The target is ImmR, a helix-turn-helix transcriptional regulator from Eubacteriales. The site of interest spans several of its helices and the loops between them.

Target sequence: MNIGEIIAELRMDKNMNQEDLAAVLNISRSALANWESGNRRIDIETLVVIADYFEVSCDYLLGRTKHKYNFALENKKNVDAIMDVYETLKKYKIEKE

Starting antibody Fv: VH: QVQLQESGPGLVKPSETLSLTCTVSGFTPEGRADHWVRQAPGKGLEWLGVIHLDESTKYNTPFTSRLTISVDTSKNQFSLKLSSVTAADTAVYYCARDYLGYFPHWGQGTLVTVSS VL: EIVLTQSPDFQSVTPKEKVTITCRASQSVKKILHWYQQKPDQSPKLLIKHASTLESGIPSRFSGSGSGTDFTLTINSLEAEDAATYYCQQATFGLVTFGQGTKLEIK

The two are predicted to dock like this:
């Protein structure tokens, strides 16, 4: 899915129409429709705002991952704990079947 | 570079219509909208309303019956009309352009006094 | 309707000190909270966007933090030119509101 389709899916999962999300983003419905359809490209600032609103990572919106988690919204203690786990796992060769 | 400038009469009589125009230069599309904000002397900022590129509007609740915001895209202008004014409408009126709900660009402001 | 309440309303401060201004929203605005500086007879000037992102050209002594309902503007090492009124602002759900303002004066 492209970024516009991912945005539309996130919006619909929250039972929002385009007018509802456009109001949150403080834009017109037609501007949002153009972004979701791919008729207009989405700039980086808009990408970050959408990601933060839906509490997903920018990588998820870009289709680079299926993992929605957005570390930018996580508190520092939790991030430190996650990084401690990551640093521990990094010592080992981790393989998926 | 975006620049905004308010224009219109500085004095309006009670019960009449306050009418202002904002001229915008350096017009760059993309999810932006144009707003009116006012500030009574010695008071804080009060949002009045917005008009988007598609000409859709939204008004602050106390003003929904008196306020009209319109746009003339051929002149790069948008306008404010506030009907039935009283002394409480005396304020500096700003036009401002938003991007994603914040205002990086403001006009210089114009004082409108409502007095007989 | 989202009400923004700033604290304090007024503060008299000494240059070089750290200043903290808070803004509390009546309901969550996530990170969609912005800060402005306004000097007498001037238009508001954007300082911080999206809670913590410094606007281009703003001195690094200004910083913002917070999410949800509680937000903070910090001025590290106050300068005389920072005497002004400061406003927080949100635009969630297509309606814009401003805090009531915080006036900073130099002692």
């Amino acid at each position: 899915m492209n970024i516009g389709e991912i945005i539309a899916e996130l919006r619909m999962d929250k039972n929002m129409n385009q007018e509802d999300l456009a109001a949150v983003l403080n834009i017109s419905r037609s501007a949002l429709a153009n972004w979701e359809s791919g008729n207009r490209r989405i700039d980086i600032e808009t990408l970050v705002v959408i990601a933060d609103y839906f509490e997903v990572s920018c990588d998820y919106l870009l289709g680079r991952t299926k993992h929605k988690y957005n570390f930018a919204l996580e508190n520092k203690k939790n991030v430190d704990a996650i990084m401690d786990v990551y640093e521990t796992l990094k010592k080992y060769k981790i393989e998926k079947e | 570079q975006v620049q905004l400038q308010e224009s219109g009469p500085g004095l309006v009589k009670p019960s009449e219509t306050l009418s202002l125009t904002c001229t915008v230069s350096g017009f760059t599309p993309e999810g932006r909208a144009d707003h009116w904000v006012r500030q009574a002397p010695g008071k804080g900022l009060e949002w009045l309303g917005v008009i988007h590129l598609d000409e859709s509007t939204k008004y602050n609740t106390p003003f929904t019956s008196r306020l009209t915001i319109s746009v003339d895209t051929s002149k790069n202008q948008f306008s404010l009309k506030l009907s039935s004014v009283t002394a409480a409408d005396t304020a500096v009126y700003y036009c401002a352009r938003d991007y994603l709900g914040y205002f990086p660009h403001w006009g210089q402001g114009t004082l409108v006094t409502v007095s007989s | 309707e989202i009400v923004l309440t700033q604290s304090p309303d007024f503060q008299s401060v000494t240059p070089k000190e750290k200043v903290t201004i808070t803004c509390r929203a009546s309901q969550s605005v996530k990170k969609i909270l912005h800060w402005y500086q306004q000097k007498p007879d001037q238009s508001p000037k954007l300082l911080i966007k999206h809670a913590s992102t410094l606007e281009s050209g703003i001195p690094s002594r200004f910083s913002g933090s917070g999410s949800g309902t509680d937000f903070t503007l910090t001025i590290n090492s106050l300068e005389a030119e920072d005497a002004a009124t400061y406003y927080c602002q949100q635009a969630t759900f297509g309606l814009v509101t401003f805090g009531q303002g915080t006036k900073l004066e130099i002692k």

Antibody residues carry H: or L: for the heavy or light chain, and target residues have no prefix. Numbering is sequential along each chain. All structures and outcomes here are computed predictions, with no binding measurements behind them. Each mutant is built on, and compared with, the best design so far: the incumbent.

## Mutant 1

What does H:S56N+H:L100K do? It is computed to be unfavorable. CDR-H2 gains an amide and CDR-H3 a positive charge, but neither design docks reliably, so contacts cannot explain the result.

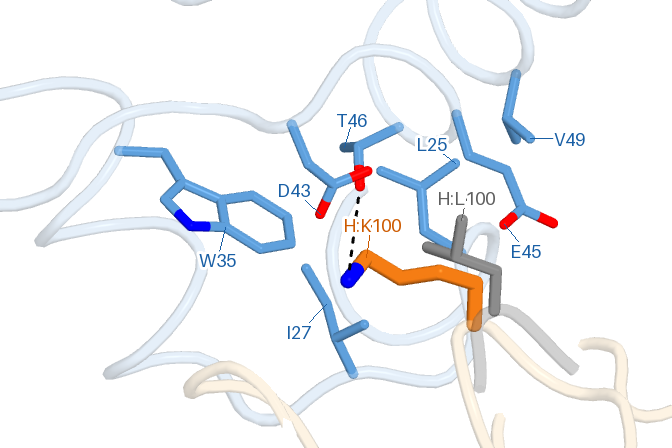
H:L100K near L25, E45 and V49, with the old side chain gray, the new orange and target residues blue. These views use one predicted model apiece and draw its polar contacts as dashes; the text follows the consensus of the predictions, so the two can differ.

## Mutant 2

How does H:Y99F+L:K31T fare? The prediction is unfavorable. CDR-H3 loses a hydroxyl and CDR-L1 a charge, with the antibody's placement still too uncertain to interpret.

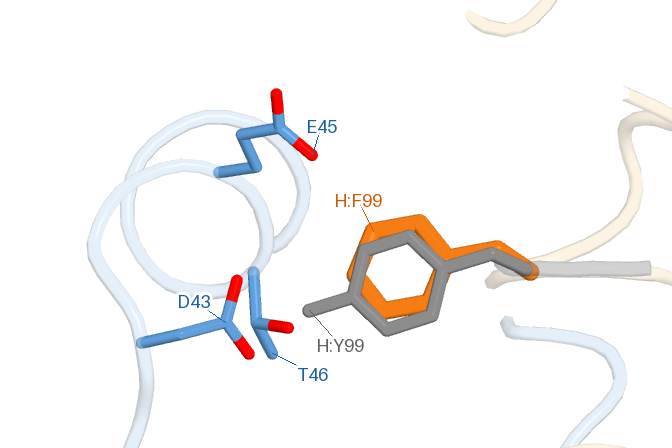
H:Y99F beside D43, E45 and T46.

## Mutant 3

What about H:L100P+H:Y102R, both in CDR-H3? This also computes as unfavorable. Proline restricts the backbone and arginine replaces a ring with a charge, but no dependable pose shows whether either matters.

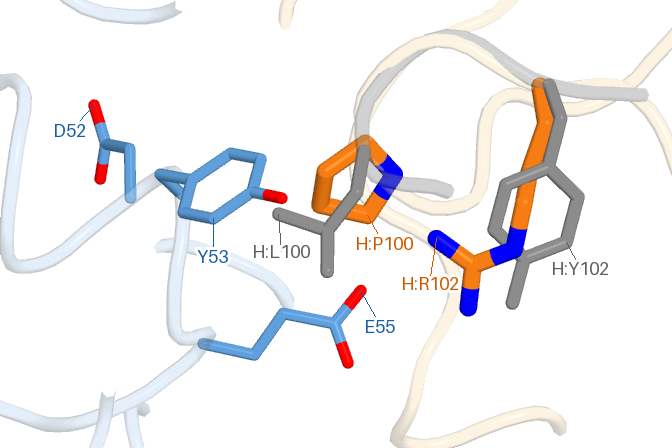
H:L100P+H:Y102R near D52, Y53 and E55, with the old binder overlaid on the new pose.

## Mutant 4

What happens with H:L100K+L:F93Y? The computed effect is unfavorable. The lysine now comes with an extra hydroxyl in CDR-L3, and the docking remains unresolved.

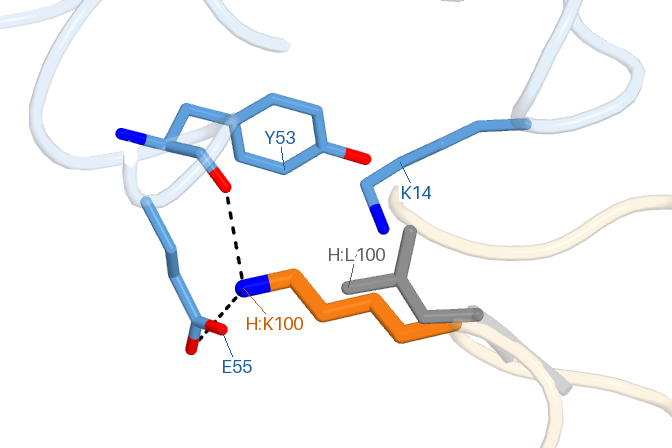
H:L100K near K14, Y53 and E55, with the old binder overlaid on the new pose.

## Mutant 5

How does L:I32L+L:F93T compare? It is computed to be strongly favorable and becomes the incumbent. There is now a credible pose, in which L:L32 in CDR-L1 grazes V24 and V49 and L:T93 grazes A23. Such light contacts hardly explain the gain. Removing a bulky ring may let CDR-L3 settle, though neither change is tested alone.

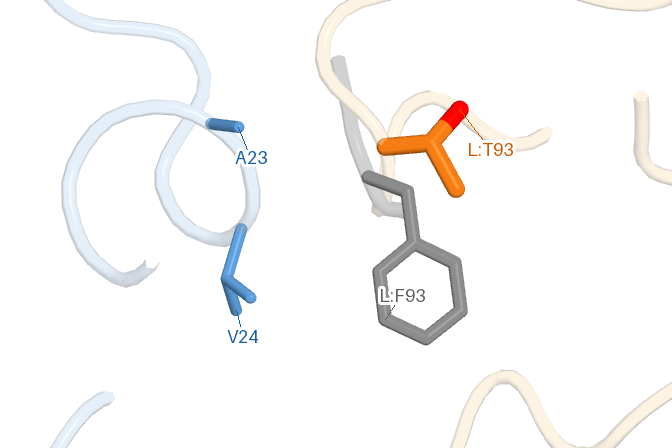
L:F93T beside A23 and V24.

## Mutant 6

Where does H:L53D+H:L100I lead? To a favorable prediction, so both changes stay. In CDR-H2, aspartate hydrogen-bonds to S28, where leucine had no lasting contact. Isoleucine keeps its predecessor's contacts with E45 and T46 and adds L25 and V49, perhaps fitting that hydrophobic patch better. Elsewhere, L:K30 gains a hydrogen bond to the Y53 backbone.

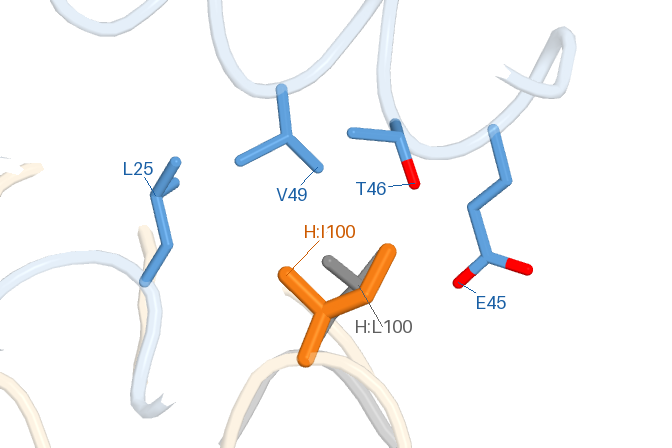
H:L100I among L25, E45, T46 and V49.

## Mutant 7

What if two lysines become leucines, in L:K30L+L:K49L? The swap computes as unfavorable. L:L30 still rests against Y53 but loses the backbone hydrogen bond and a salt bridge to E55. Framework position L:49 gives up its salt bridge to E45, and L:H50 its hydrogen bond there. These acidic residues probably miss their polar partners.

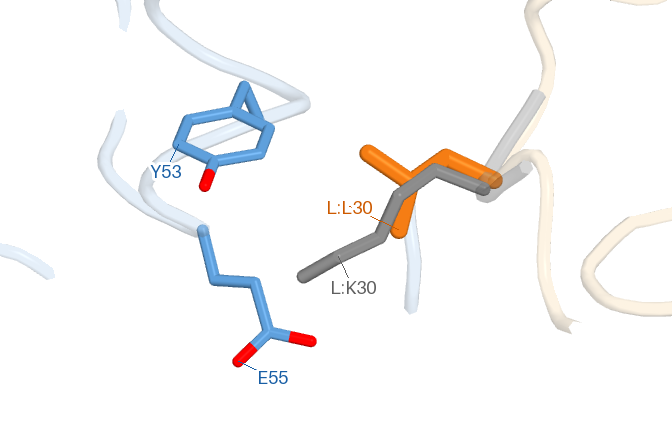
L:K30L beside Y53 and E55.

## Mutant 8

What comes of H:I100Q+L:H50Y? A strongly unfavorable prediction. In CDR-L2, tyrosine reproduces histidine's contacts with E45 and V49. Glutamine, however, only skims the target where isoleucine sat snugly, and contacts around N26 rearrange. Lost hydrophobic packing is the likelier cause.

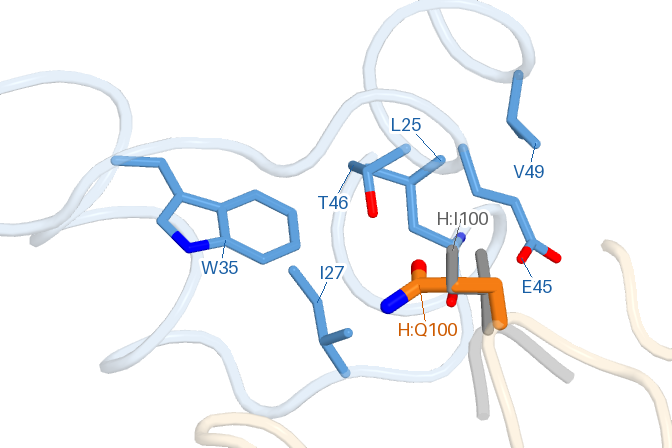
H:I100Q among L25, W35, T46 and V49.

## Mutant 9

How does CDR-L3 take L:A91F+L:G94Q? The pair is computed to be strongly unfavorable. Phenylalanine meets N26 as alanine did, while glutamine lies against A23 without glycine's backbone hydrogen bond. H:I100 also loses L25, and L:H50 its bond to E45, suggesting that the added bulk shifts the wider interface.

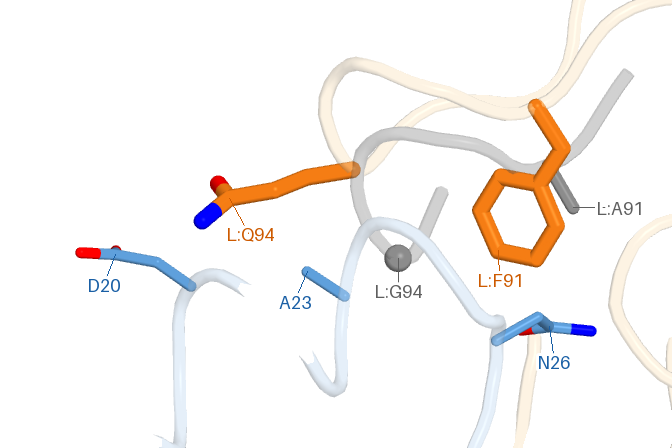
L:A91F+L:G94Q near D20, A23 and N26.

## Mutant 10

And H:D53Q+L:G94I? Its computed effect is strongly unfavorable too. Glutamine abandons aspartate's hydrogen bond to S28, and isoleucine trades the backbone bond to A23 for simple packing. Either loss could contribute.

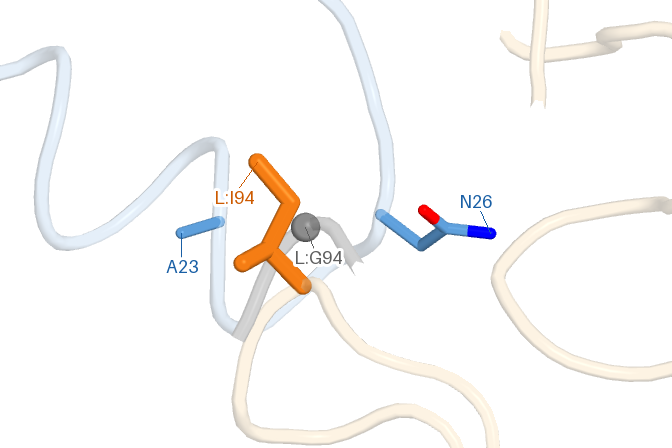
L:G94I beside A23 and N26.

## Mutant 11

What does H:D98S+L:K30Y do? It computes as favorable and takes over as incumbent. Serine in CDR-H3 drops aspartate's hydrogen bond to N26, while the L:A91 backbone gains one. Tyrosine exchanges lysine's polar links for packing against V24 and Y53, a natural surface for a ring. H:Y99 now bonds to T46 and H:D54 settles against S30, although H:I100 loses L25 and T46. The benefit may lie in this overall rearrangement.

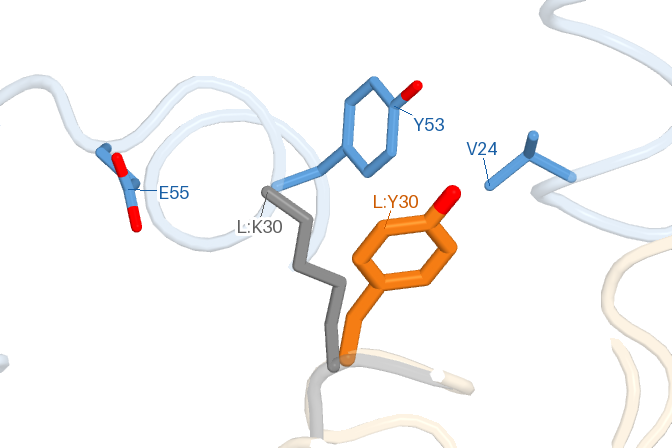
L:K30Y near V24, Y53 and E55.

## Mutant 12

How does H:H52F+L:Y30K fare? It is computed to be neutral, so the incumbent stays. Phenylalanine in CDR-H2 adds N26 to histidine's contacts with I27 and S28, but L:A91 loses its bond to N26. Lysine regains the Y53 backbone bond and gives up V24. The trades may cancel.

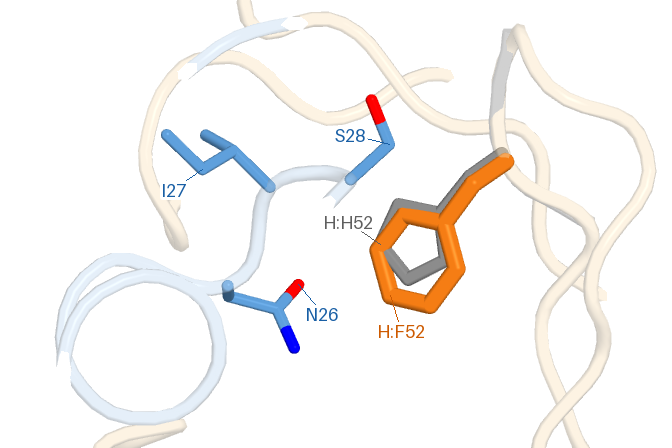
H:H52F beside N26, I27 and S28.

## Mutant 13

What about H:E30R+L:L95Y, which reverses a charge in CDR-H1? The prediction is neutral, and neither change is kept. Glutamate touched A31 and W35, hydrogen-bonded to N34 and formed a salt bridge with R40, whereas arginine merely brushes R40. Either residue at L:95 grazes N26. The contacts do not explain why so much can be lost so cheaply.

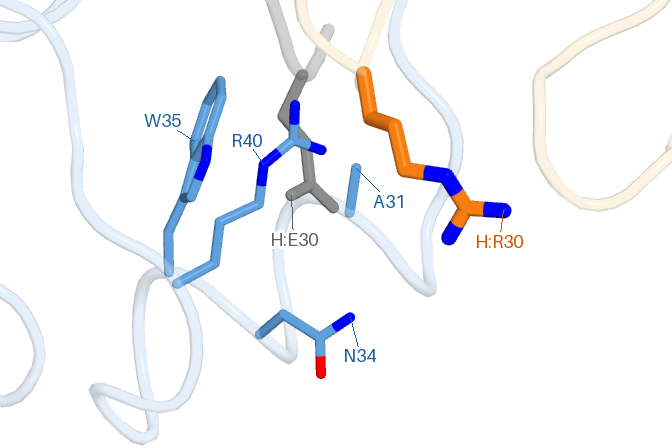
H:E30R near A31, N34, W35 and R40.

## Mutant 14

What happens with L:Y30F+L:G94L? It computes as neutral and is set aside. Phenylalanine keeps V24 and Y53, suggesting the hydroxyl is dispensable. Leucine loses the backbone bond to A23 but retains one to N26. Glycine therefore looks nonessential here, and its loss alone may not explain mutants 9 and 10.

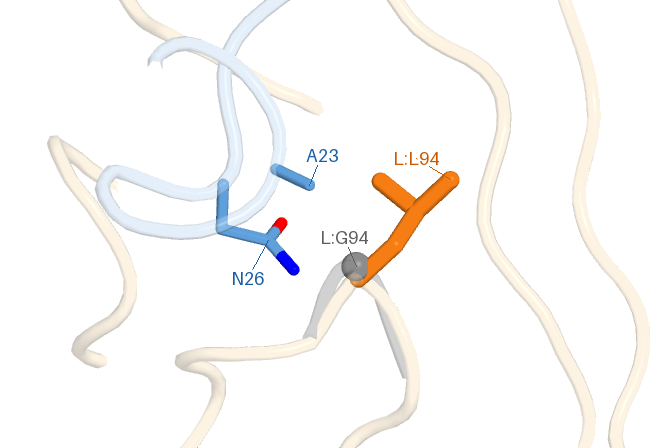
L:G94L beside A23 and N26.

## Mutant 15

How does H:R32Y+H:H52F compare? The computed effect is neutral, leaving the incumbent in place. Neither residue at H:32 in CDR-H1 holds a target contact. Phenylalanine again reaches N26, perhaps offsetting the backbone bonds to it that L:A91 and L:G94 lose.

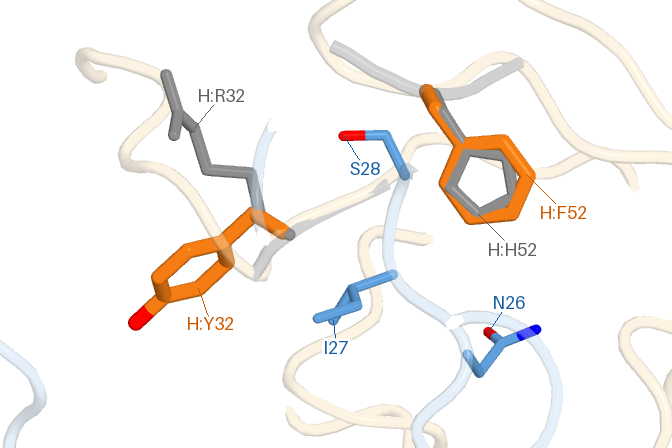
H:R32Y+H:H52F with N26, I27 and S28.

## Mutant 16

Where does H:G101N+L:T92Y lead? The result is computed to be strongly unfavorable. Asparagine in CDR-H3, like glycine, only skims the target. Tyrosine reaches V24 and hydrogen-bonds to Y53, where threonine grazed A23 and V24. H:Y99 and H:I100 gain contacts, while H:D54, L:Y30 and L:A91 each lose one. Crowding or backbone strain is plausible, but the contacts alone do not explain so large a drop.

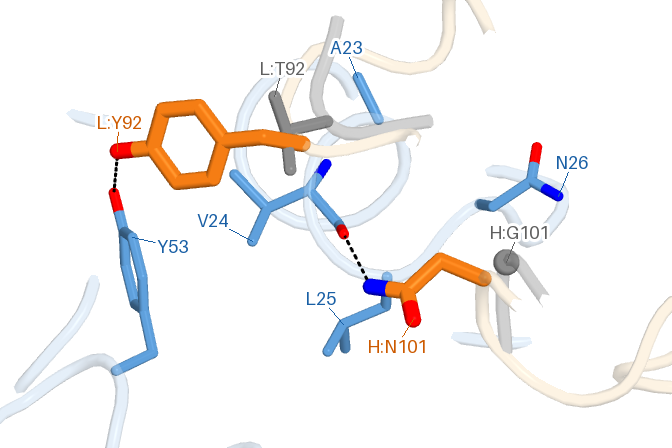
H:G101N+L:T92Y near V24, L25, N26 and Y53.

## Mutant 17

What do two tryptophans, L:I32's successor L:L32 and L:T93 changed together as L:L32W+L:T93W, bring? An unfavorable prediction. Both replace glancing contacts: L:W32 lies against V24, V49 and Y53, and L:W93 meets V24 and bonds to the A23 backbone. L:K31 gains a salt bridge to D52. Yet L:Y30 loses V24 and L:G94 its bond to N26, so the rings may displace their neighbors.

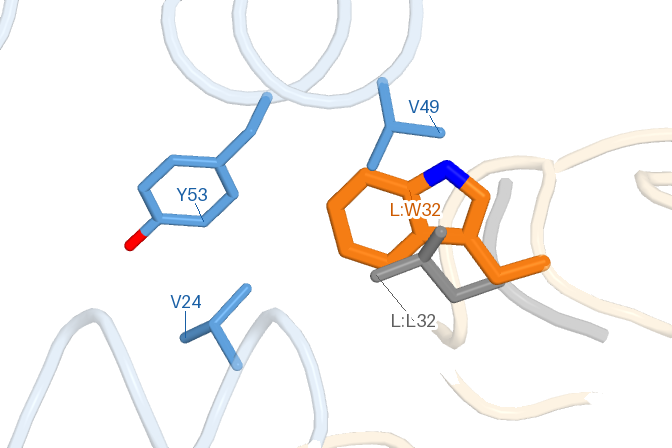
L:L32W among V24, V49 and Y53.

## Mutant 18

How does L:H50R+L:T93Y fare? It computes as unfavorable. Arginine turns histidine's hydrogen bond with E45 into a salt bridge, and tyrosine gains a backbone bond to A23. L:T92 picks up V24 as L:Y30 again loses it. A large ring at L:93 may be disruptive, though arginine could share the blame.

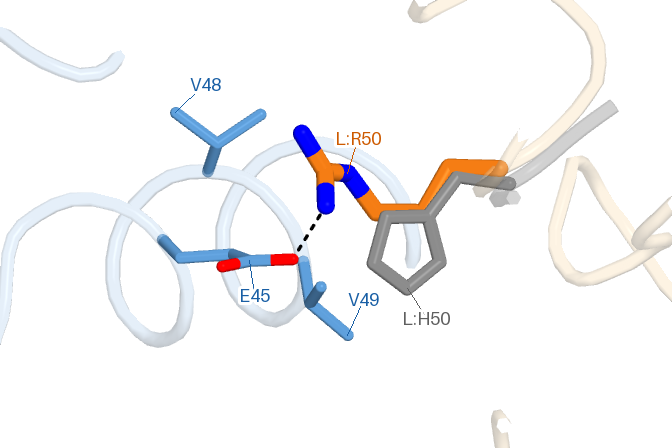
L:H50R beside E45, V48 and V49.

## What the target favors

The best design is mutant 11, carrying H:L53D+H:D98S+H:L100I+L:K30Y+L:I32L+L:F93T. It is computed to be strongly favorable relative to the start, with a confidently predicted interface.

Final sequence: VH: QVQLQESGPGLVKPSETLSLTCTVSGFTPEGRADHWVRQAPGKGLEWLGVIHDDESTKYNTPFTSRLTISVDTSKNQFSLKLSSVTAADTAVYYCARSYIGYFPHWGQGTLVTVSS VL: EIVLTQSPDFQSVTPKEKVTITCRASQSVYKLLHWYQQKPDQSPKLLIKHASTLESGIPSRFSGSGSGTDFTLTINSLEAEDAATYYCQQATTGLVTFGQGTKLEIK

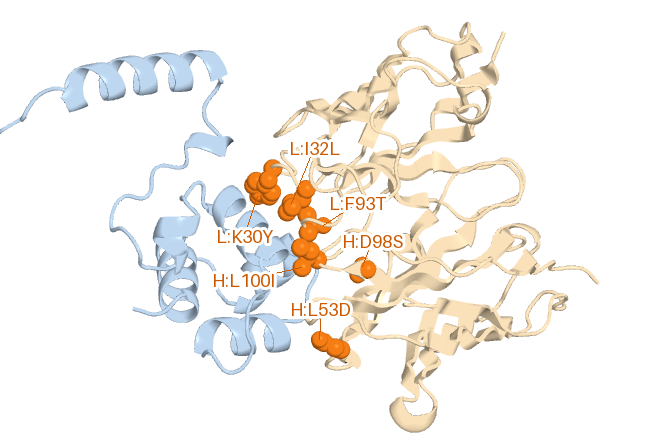
The final complex, with the target pale blue, the binder pale orange and side chains that differ from the start as orange spheres.

Because the changes come in pairs, preferences at single positions are inferences. The predictions favor a branched hydrophobic residue at H:100 against V49, with polar partners around E45: a positive charge at L:49 and hydrogen bonds from L:H50 and H:Y102. Nearby, H:Y99 bonds to D43 and T46. In CDR-H2, short hydrogen-bond acceptors at H:53 and H:54 suit S28 and S30, beside histidine or phenylalanine at H:52. An aromatic ring at L:30 covers V24 and Y53, though lysine also appears to serve. H:E30 seems replaceable despite its many contacts.

Against A23 and N26, the predictions favor a mostly compact CDR-L3 that hydrogen-bonds through its backbone, with leucine tolerated at L:94. They disfavor designs that put a polar residue or proline at H:100, strip E45 of its partners, or add large rings at L:91 through L:93, even when those rings make new contacts.